Fitting a nanobody to an ArnR1-like winged helix protein

How does a binder grip a surface where charged and oily side chains sit side by side? Covering hydrophobic groups is generally favorable, but covering a charge strips away water that needs replacing with another partner. This site, on an ArnR1-like winged helix-turn-helix protein from the Asgard group, poses that problem with its mix of basic, acidic and aromatic residues.

The target sequence is: MAKIDLIRRPSLISPRHLLRYIFFTEMQVEQASKILNTIMKNDGVVKDIDWEKFVLSSRGLYVKVMRKLRDVGLVEKRMGEFRIVEDFSKAMTKLADYWSQIVKSYAEGDRSIEF

The starting nanobody is: DVQLVESGGGLVQAGGSLRVSCAASGRTLSDAAMGWFRQAPGKEREFVAAIDLSDGTTYYADSVKGRFTISRDSAKNTVYLQMNSLKPEDTAVYYCAADLAPLDDDVYRAEEYDYWGQGTQVTVSS

Co-folded model of the target and the binder:
Amino acid sequence: MAKIDLIRRPSLISPRHLLRYIFFTEMQVEQASKILNTIMKNDGVVKDIDWEKFVLSSRGLYVKVMRKLRDVGLVEKRMGEFRIVEDFSKAMTKLADYWSQIVKSYAEGDRSIEF
Amino acid sequence: DVQLVESGGGLVQAGGSLRVSCAASGRTLSDAAMGWFRQAPGKEREFVAAIDLSDGTTYYADSVKGRFTISRDSAKNTVYLQMNSLKPEDTAVYYCAADLAPLDDDVYRAEEYDYWGQGTQVTVSS
Repeated sequence: MAKIDLIRRPSLISPRHLLRYIFFTEMQVEQASKILNTIMKNDGVVKDIDWEKFVLSSRGLYVKVMRKLRDVGLVEKRMGEFRIVEDFSKAMTKLADYWSQIVKSYAEGDRSIEF
Repeated sequence: DVQLVESGGGLVQAGGSLRVSCAASGRTLSDAAMGWFRQAPGKEREFVAAIDLSDGTTYYADSVKGRFTISRDSAKNTVYLQMNSLKPEDTAVYYCAADLAPLDDDVYRAEEYDYWGQGTQVTVSS
């Protein structure tokens, strides 16, 4: 079940709050925080051979969380390096634009869209 | 950094066997995934087989299951692909690849592998 708060209820926005939109448990949030903080503390780059520096408590938790971070576009592994990337921001912008276009089309008389 | 060198390619008759090797240098691989991919002319590179060096788990494309076997020799830092019952459609350049930070379910995806050999030609004549 999704645990995403609606935009209409703004709360204090923090880096950790971002992760709570993506991850369901506090342990997953902590693991994600460790990955992101480690990259940021190393001037934005961690080499693949240093991946164990990301592990919070277990390899299993790390694998699950890193898979998600890369799938949603917060982290990229390319050419043997982990980096934080803008892909998530680009994806969220596209989603917001898509909903805006649906509302605009409806306001202009389009009744063809079906969910 | 790691360097990968394939060897053992060649010409073989259909129904025959061939073993290709991938020697890794630059560092000992212990928690890496090693994969074999192949590319025929005009086609996209496709997954053939992989091995997770941490636990020895092997993975195969459906098209090669039962005919190909991936294995390793940790003392030589080398991975092998034994190819039996070869068919003309197995003709391709075979590439060795490594992922030094593997996530368990992604061994099939070429984009997960950051290190690649130059390839070795395998030609299966009818």

All structures and binding effects here are computed, with no experimental measurement behind them. Numbering runs sequentially along each chain instead of following an antibody scheme. Each round makes one replacement in CDR3, the nanobody's third binding loop, and compares it with the working design, the best so far.

Round one tries Asp114Gln, and predicted affinity decreases sharply. The aspartate forms a salt bridge with target Lys77, lies against Arg78 through Gly80, and hydrogen bonds to the backbone of Met79 and Gly80. Glutamine leaves no reliable model of the complex, suggesting that these contacts outweigh any repulsion from nearby target Asp48.

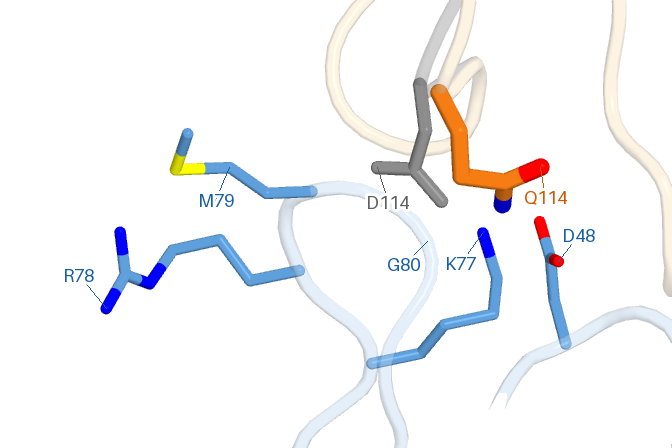
Asp114Gln, with the old side chain gray and the new one orange, is overlaid on the earlier pose beside target Asp48 and Lys77 through Gly80 in blue. Here and below, any dashes link polar atoms that lie close in one sampled model; only those that persist from model to model count as bonds in the text.

In round two, Ala101Phe ranks far worse. The small alanine nestles against target Asp48, Trp51 and Phe82, and the variant cannot be placed with confidence. There may be no room for a ring, even among aromatic neighbors.

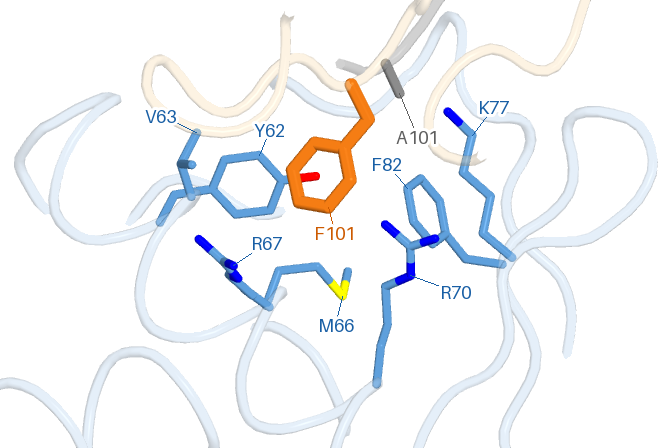
Ala101Phe is shown among target residues including Tyr62, Met66 and Phe82.

Glu112Asn, in round three, is predicted to bind much worse. The glutamate pairs with target Arg67 and Arg70 while its backbone hydrogen bonds to Lys77. Asparagine, shorter and neutral, cannot make those salt bridges, which may be why no convincing complex emerges.

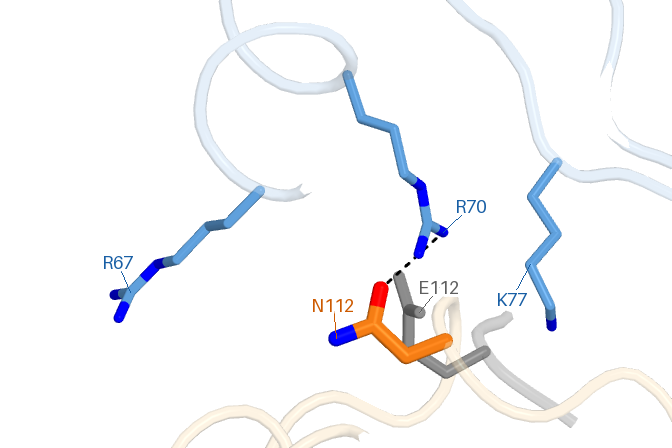
Glu112Asn appears with target Arg67, Arg70 and Lys77.

Round four's Ala101Glu is predicted to be very damaging. Alanine's fit against the target gives way to an uncertain binding mode. A new charge near target Asp48 could contribute, but crowding would explain both this result and the phenylalanine one.

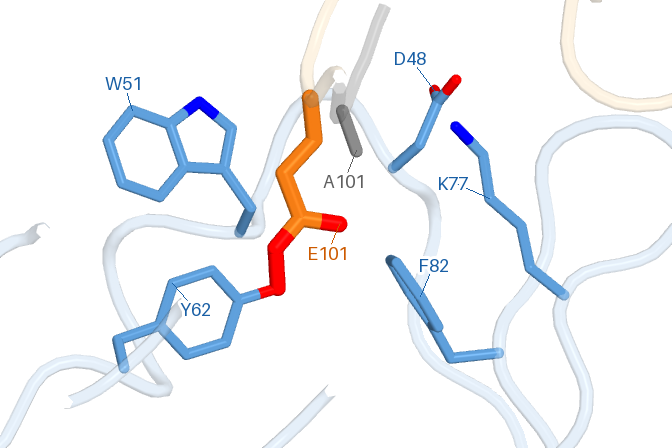
Ala101Glu is drawn with target Asp48, Trp51, Tyr62, Lys77 and Phe82.

Round five brings Leu100Gln, which ranks far worse. Leucine rests against target Asp48, whereas the glutamine variant finds no dependable placement. Although its neighbor is charged, this position seems to need hydrophobic surface.

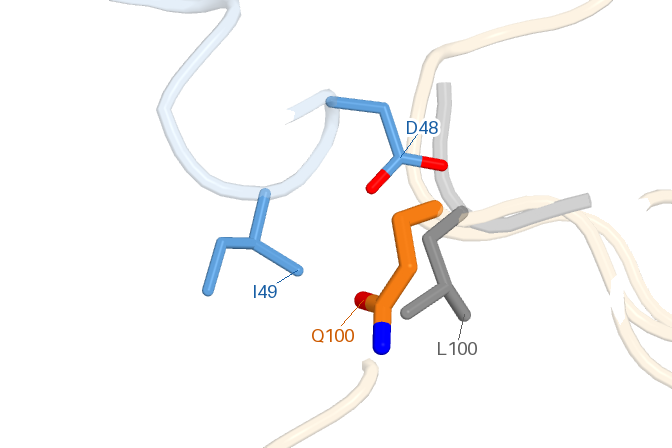
Leu100Gln is shown beside target Asp48 and Ile49.

With Leu100Tyr in round six, predicted affinity increases. Tyrosine keeps the contact with target Asp48 and also reaches Ile49, while binder Arg27 gains a salt bridge to Asp48. The broad ring plausibly covers this target loop more fully than leucine does. Tyr100 enters the working design.

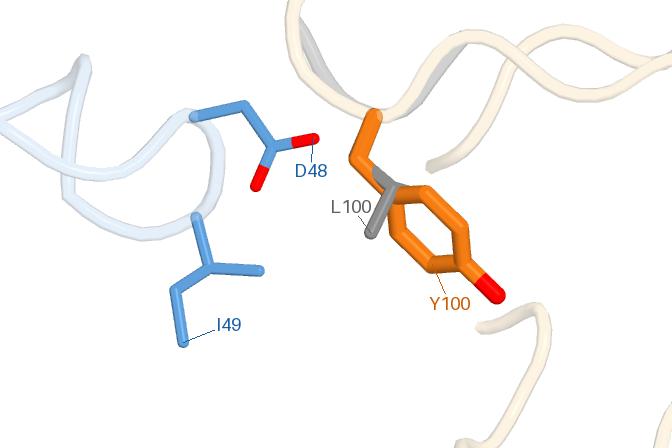
Leu100Tyr is shown beside target Asp48 and Ile49.

Asp106Arg, in round seven, is predicted to bind worse. The aspartate pairs with target Arg67; arginine pairs with target Asp71 instead but puts a positive charge beside Arg67. Binder Asp105 picks up a salt bridge to Arg67 as binder Glu112 loses its own, and binder Leu103 leaves target Tyr62. The repulsion and lost contacts may outweigh the new pairings.

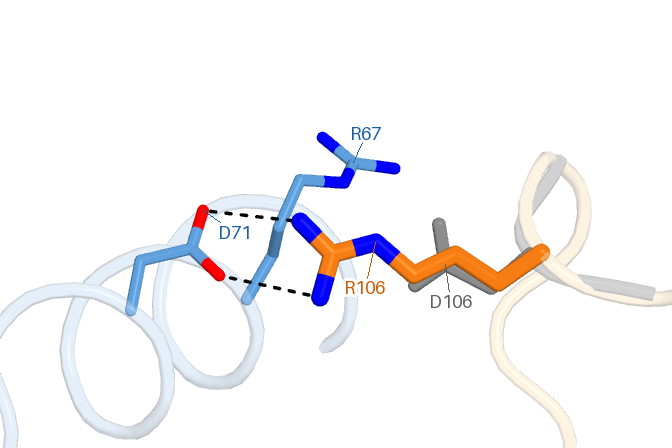
Asp106Arg appears with target Arg67 and Asp71.

Round eight tests Asp114Tyr, and it ranks far worse. The aspartate's links to target Lys77 and the Met79 and Gly80 backbone give way to a poorly defined complex. A bulky neutral ring seems ill suited to a spot arranged around a compact acid.

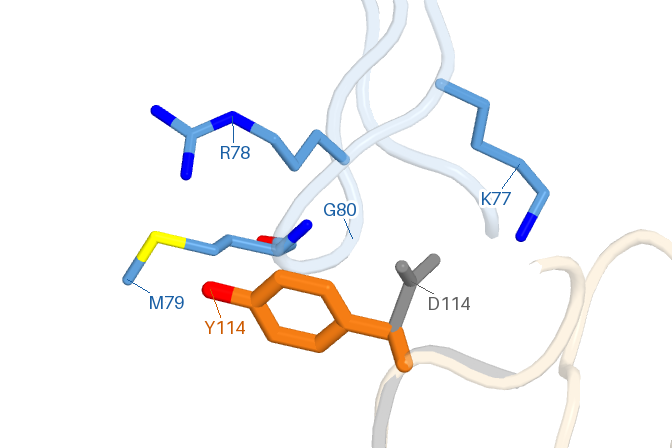
Asp114Tyr is overlaid on the earlier pose with target Lys77 through Gly80.

In round nine, Tyr100Phe decreases predicted affinity. Phenylalanine still touches target Asp48 but loses Ile49, and binder Leu103 slips off target Tyr62. The only chemical difference is the hydroxyl, which may help seat the ring, though the contacts show no hydrogen bond for it.

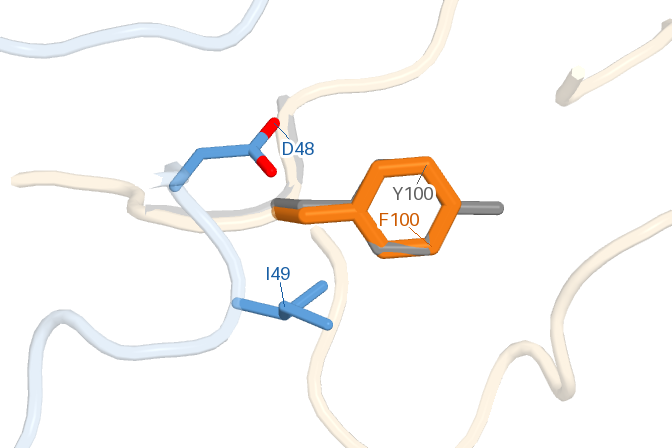
Tyr100Phe is drawn with target Asp48 and Ile49.

Round ten's Asp104Gln is predicted to be tolerated, ranking about the same. A salt bridge with target Arg59 dwindles to a glancing contact, so that pair apparently adds little, perhaps because water competes well for both charges. The working design keeps Asp104.

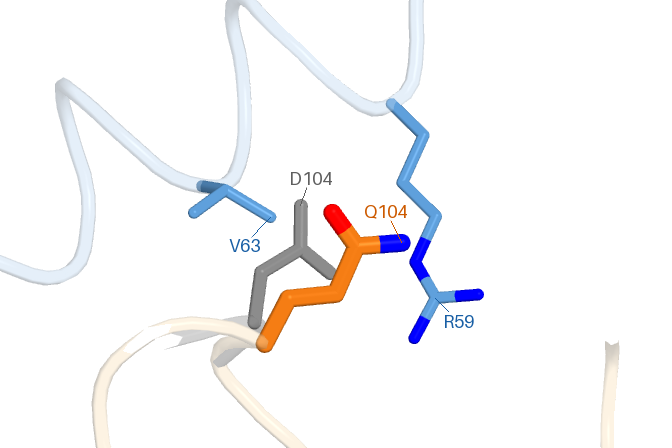
Asp104Gln appears with target Arg59 and Val63.

Asp114Asn, in round eleven, is predicted to bind much worse. Asparagine is nearly the size of aspartate, yet it too yields no trustworthy complex. All three replacements here remove the negative charge, pointing to the carboxylate as the feature that suits target Lys77 and the nearby loop backbone.

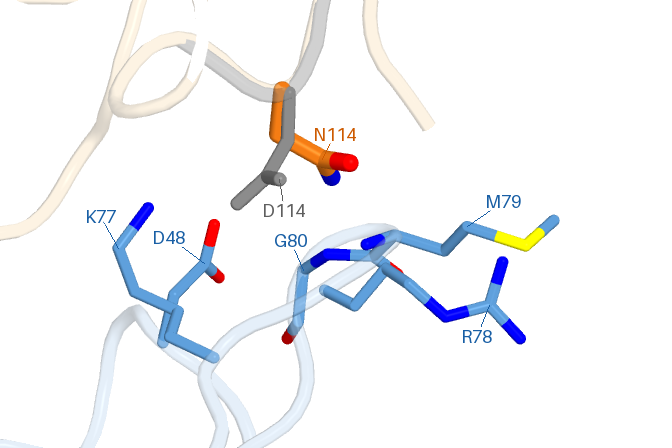
Asp114Asn is overlaid on the earlier pose with target Asp48 and Lys77 through Gly80.

Round twelve makes Leu103Val, and predicted affinity decreases steeply. Leucine lies along a target helix, touching Tyr62, Val63, Met66 and Arg67, while valine leaves the binder's position unresolved. Valine is also hydrophobic, but it is shorter and branches closer to the backbone, so it probably cannot span this patch.

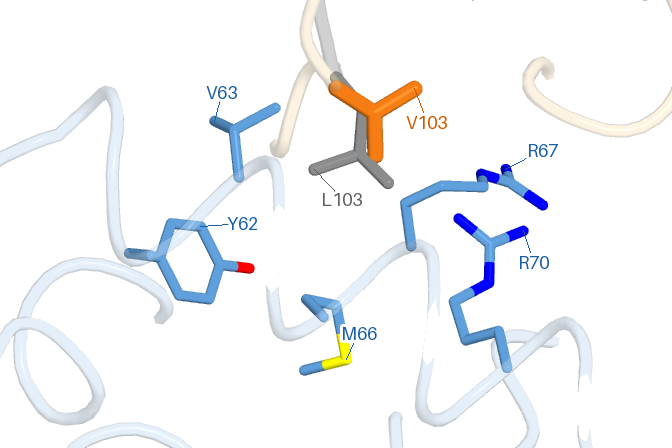
Leu103Val is shown with target Tyr62, Val63, Met66, Arg67 and Arg70.

In round thirteen, Asp106Trp is predicted to be advantageous. Tryptophan gives up the salt bridge to target Arg67 and spreads across Arg67, Arg70 and Asp71. Target Arg67 gains a backbone hydrogen bond with binder Leu103 and a salt bridge with binder Asp105, loses its pairing with binder Glu112, and is no longer close to the positive binder Arg109. Binder Ala101 also loses contact with target Asp48.

Several of these shifts accompany arginine at this position too, so the likelier source of the gain is the indole ring, whose flat face suits arginine side chains, together with the new hydrogen bond. Trp106 joins Tyr100 in the working design.

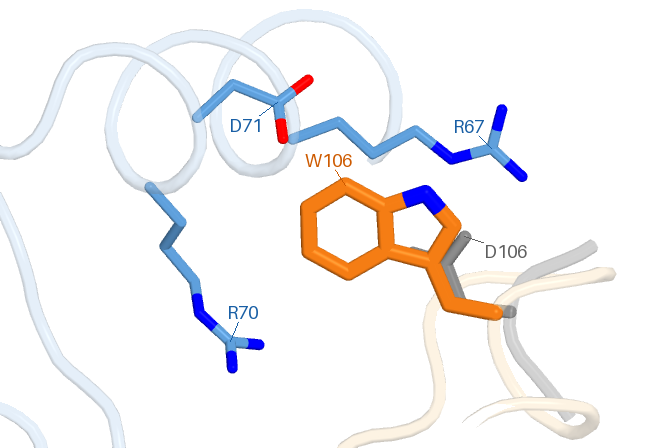
Asp106Trp appears with target Arg67, Arg70 and Asp71.

Round fourteen repeats Ala101Phe on this updated design, where it again ranks far worse. Alanine still sits against target Trp51 and Phe82, and phenylalanine again gives no credible arrangement. The apparent size limit persists.

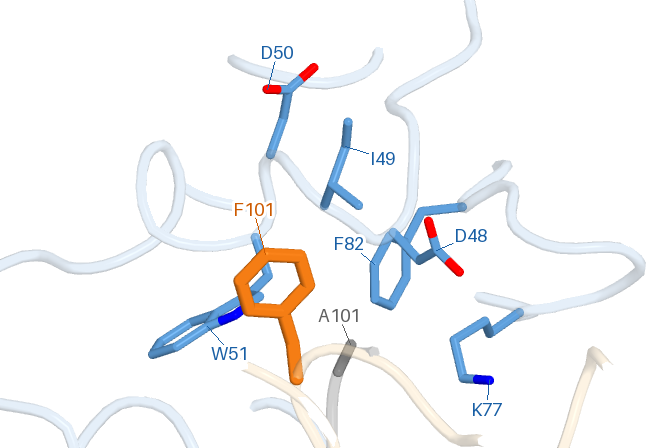
Ala101Phe is overlaid on the earlier pose with target Asp48 through Trp51, Lys77 and Phe82.

Asp104Glu, in round fifteen, leaves predicted affinity essentially unchanged. The longer acid trades target Arg59 for a salt bridge with Arg67 and contact with Val63, while binder Ser54 gains a hydrogen bond to Arg59. The exchange appears to be even, and Asp104 stays.

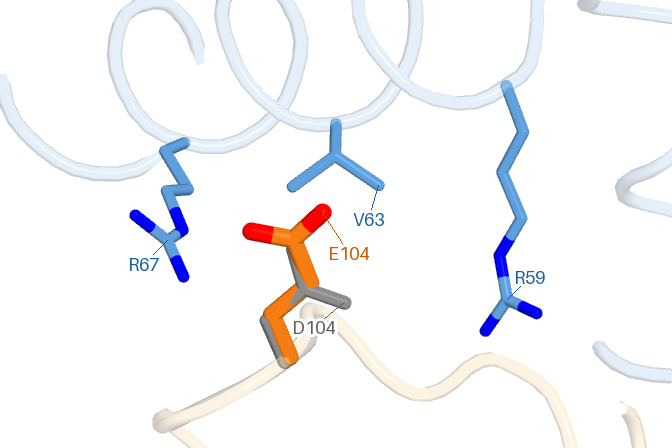
Asp104Glu is drawn with target Arg59, Val63 and Arg67.

Round sixteen's Tyr100Gly is predicted to be severely damaging. Tyrosine covers target Asp48 and Ile49, and its backbone now hydrogen bonds to Trp51. The glycine variant has no well-defined binding mode, probably because it loses that covering surface and loosens the loop.

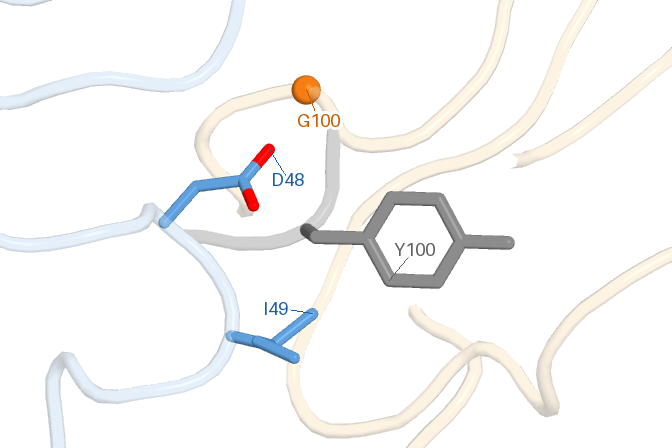
Tyr100Gly is overlaid on the earlier pose with target Asp48 and Ile49.

With Asp104Pro in round seventeen, the design ranks far worse. Proline drops the salt bridge to target Arg59 and only grazes Val63. Binder Pro102 and Leu103 lose their backbone hydrogen bonds to target Arg59 and Arg67, respectively, Leu103 leaves target Tyr62, and binder Asp31 approaches the like-charged target Glu52. Since neutral glutamine is tolerated here, the likely cause is proline's rigid ring distorting the loop.

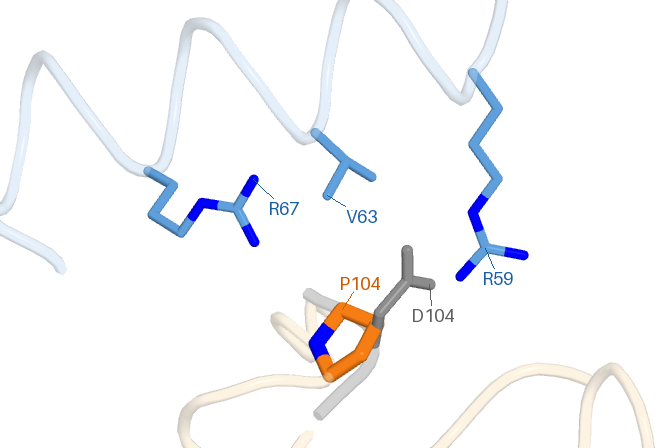
Asp104Pro is shown with target Arg59, Val63 and Arg67.

Tyr115Lys, in round eighteen, is predicted to bind much worse. Tyrosine leans on target Asp48 and hydrogen bonds to it, but lysine makes no lasting target contact despite its complementary charge. Target Asp48 loses its salt bridge with binder Arg27 and ends up near the acidic binder Asp99. Target Lys77 switches from binder Asp114 to Glu112, and binder Leu103 loses its hydrogen bond to target Arg67. The tyrosine may help organize this wider network.

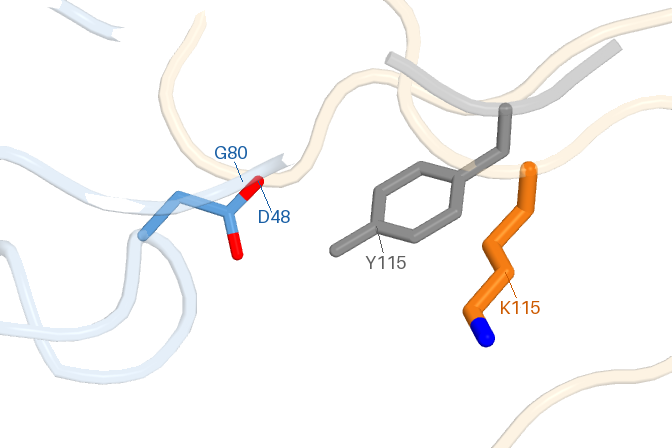
Tyr115Lys appears with target Asp48 and Gly80.

The best design overall is Leu100Tyr/Asp106Trp. It is predicted to bind better than the starting nanobody, with moderate confidence in the modelled interface.

Its sequence is: DVQLVESGGGLVQAGGSLRVSCAASGRTLSDAAMGWFRQAPGKEREFVAAIDLSDGTTYYADSVKGRFTISRDSAKNTVYLQMNSLKPEDTAVYYCAADYAPLDDWVYRAEEYDYWGQGTQVTVSS

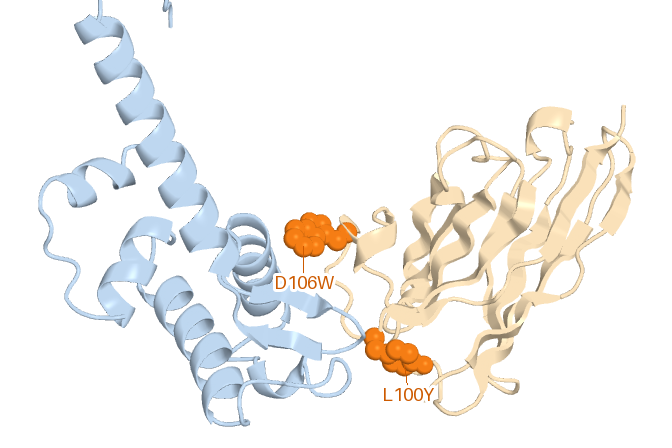
The whole complex shows the target in pale blue and the binder in pale orange, with the Leu100Tyr/Asp106Trp side chains as orange spheres.

For this target, the predictions favor a CDR3 that combines fitted hydrophobic side chains with well-placed acids. Binder position 100 does best with tyrosine over target Asp48 and Ile49, and position 106 with tryptophan across target Arg67, Arg70 and Asp71. Between them, the binder's small Ala101 suits target Trp51 and Phe82, and its Leu103 supplies reach along the helix. Binder Glu112 and Asp114 are best kept as partners for target Arg70 and Lys77, and binder Tyr115 as a partner for target Asp48.

Binder position 104 accepts aspartate, glutamate or glutamine about equally. The predictions argue against proline there, and against bulk at 101, a shorter side chain at 103, glycine or glutamine at 100, positive charge at 106 or 115, and loss of the acid at 112 or 114.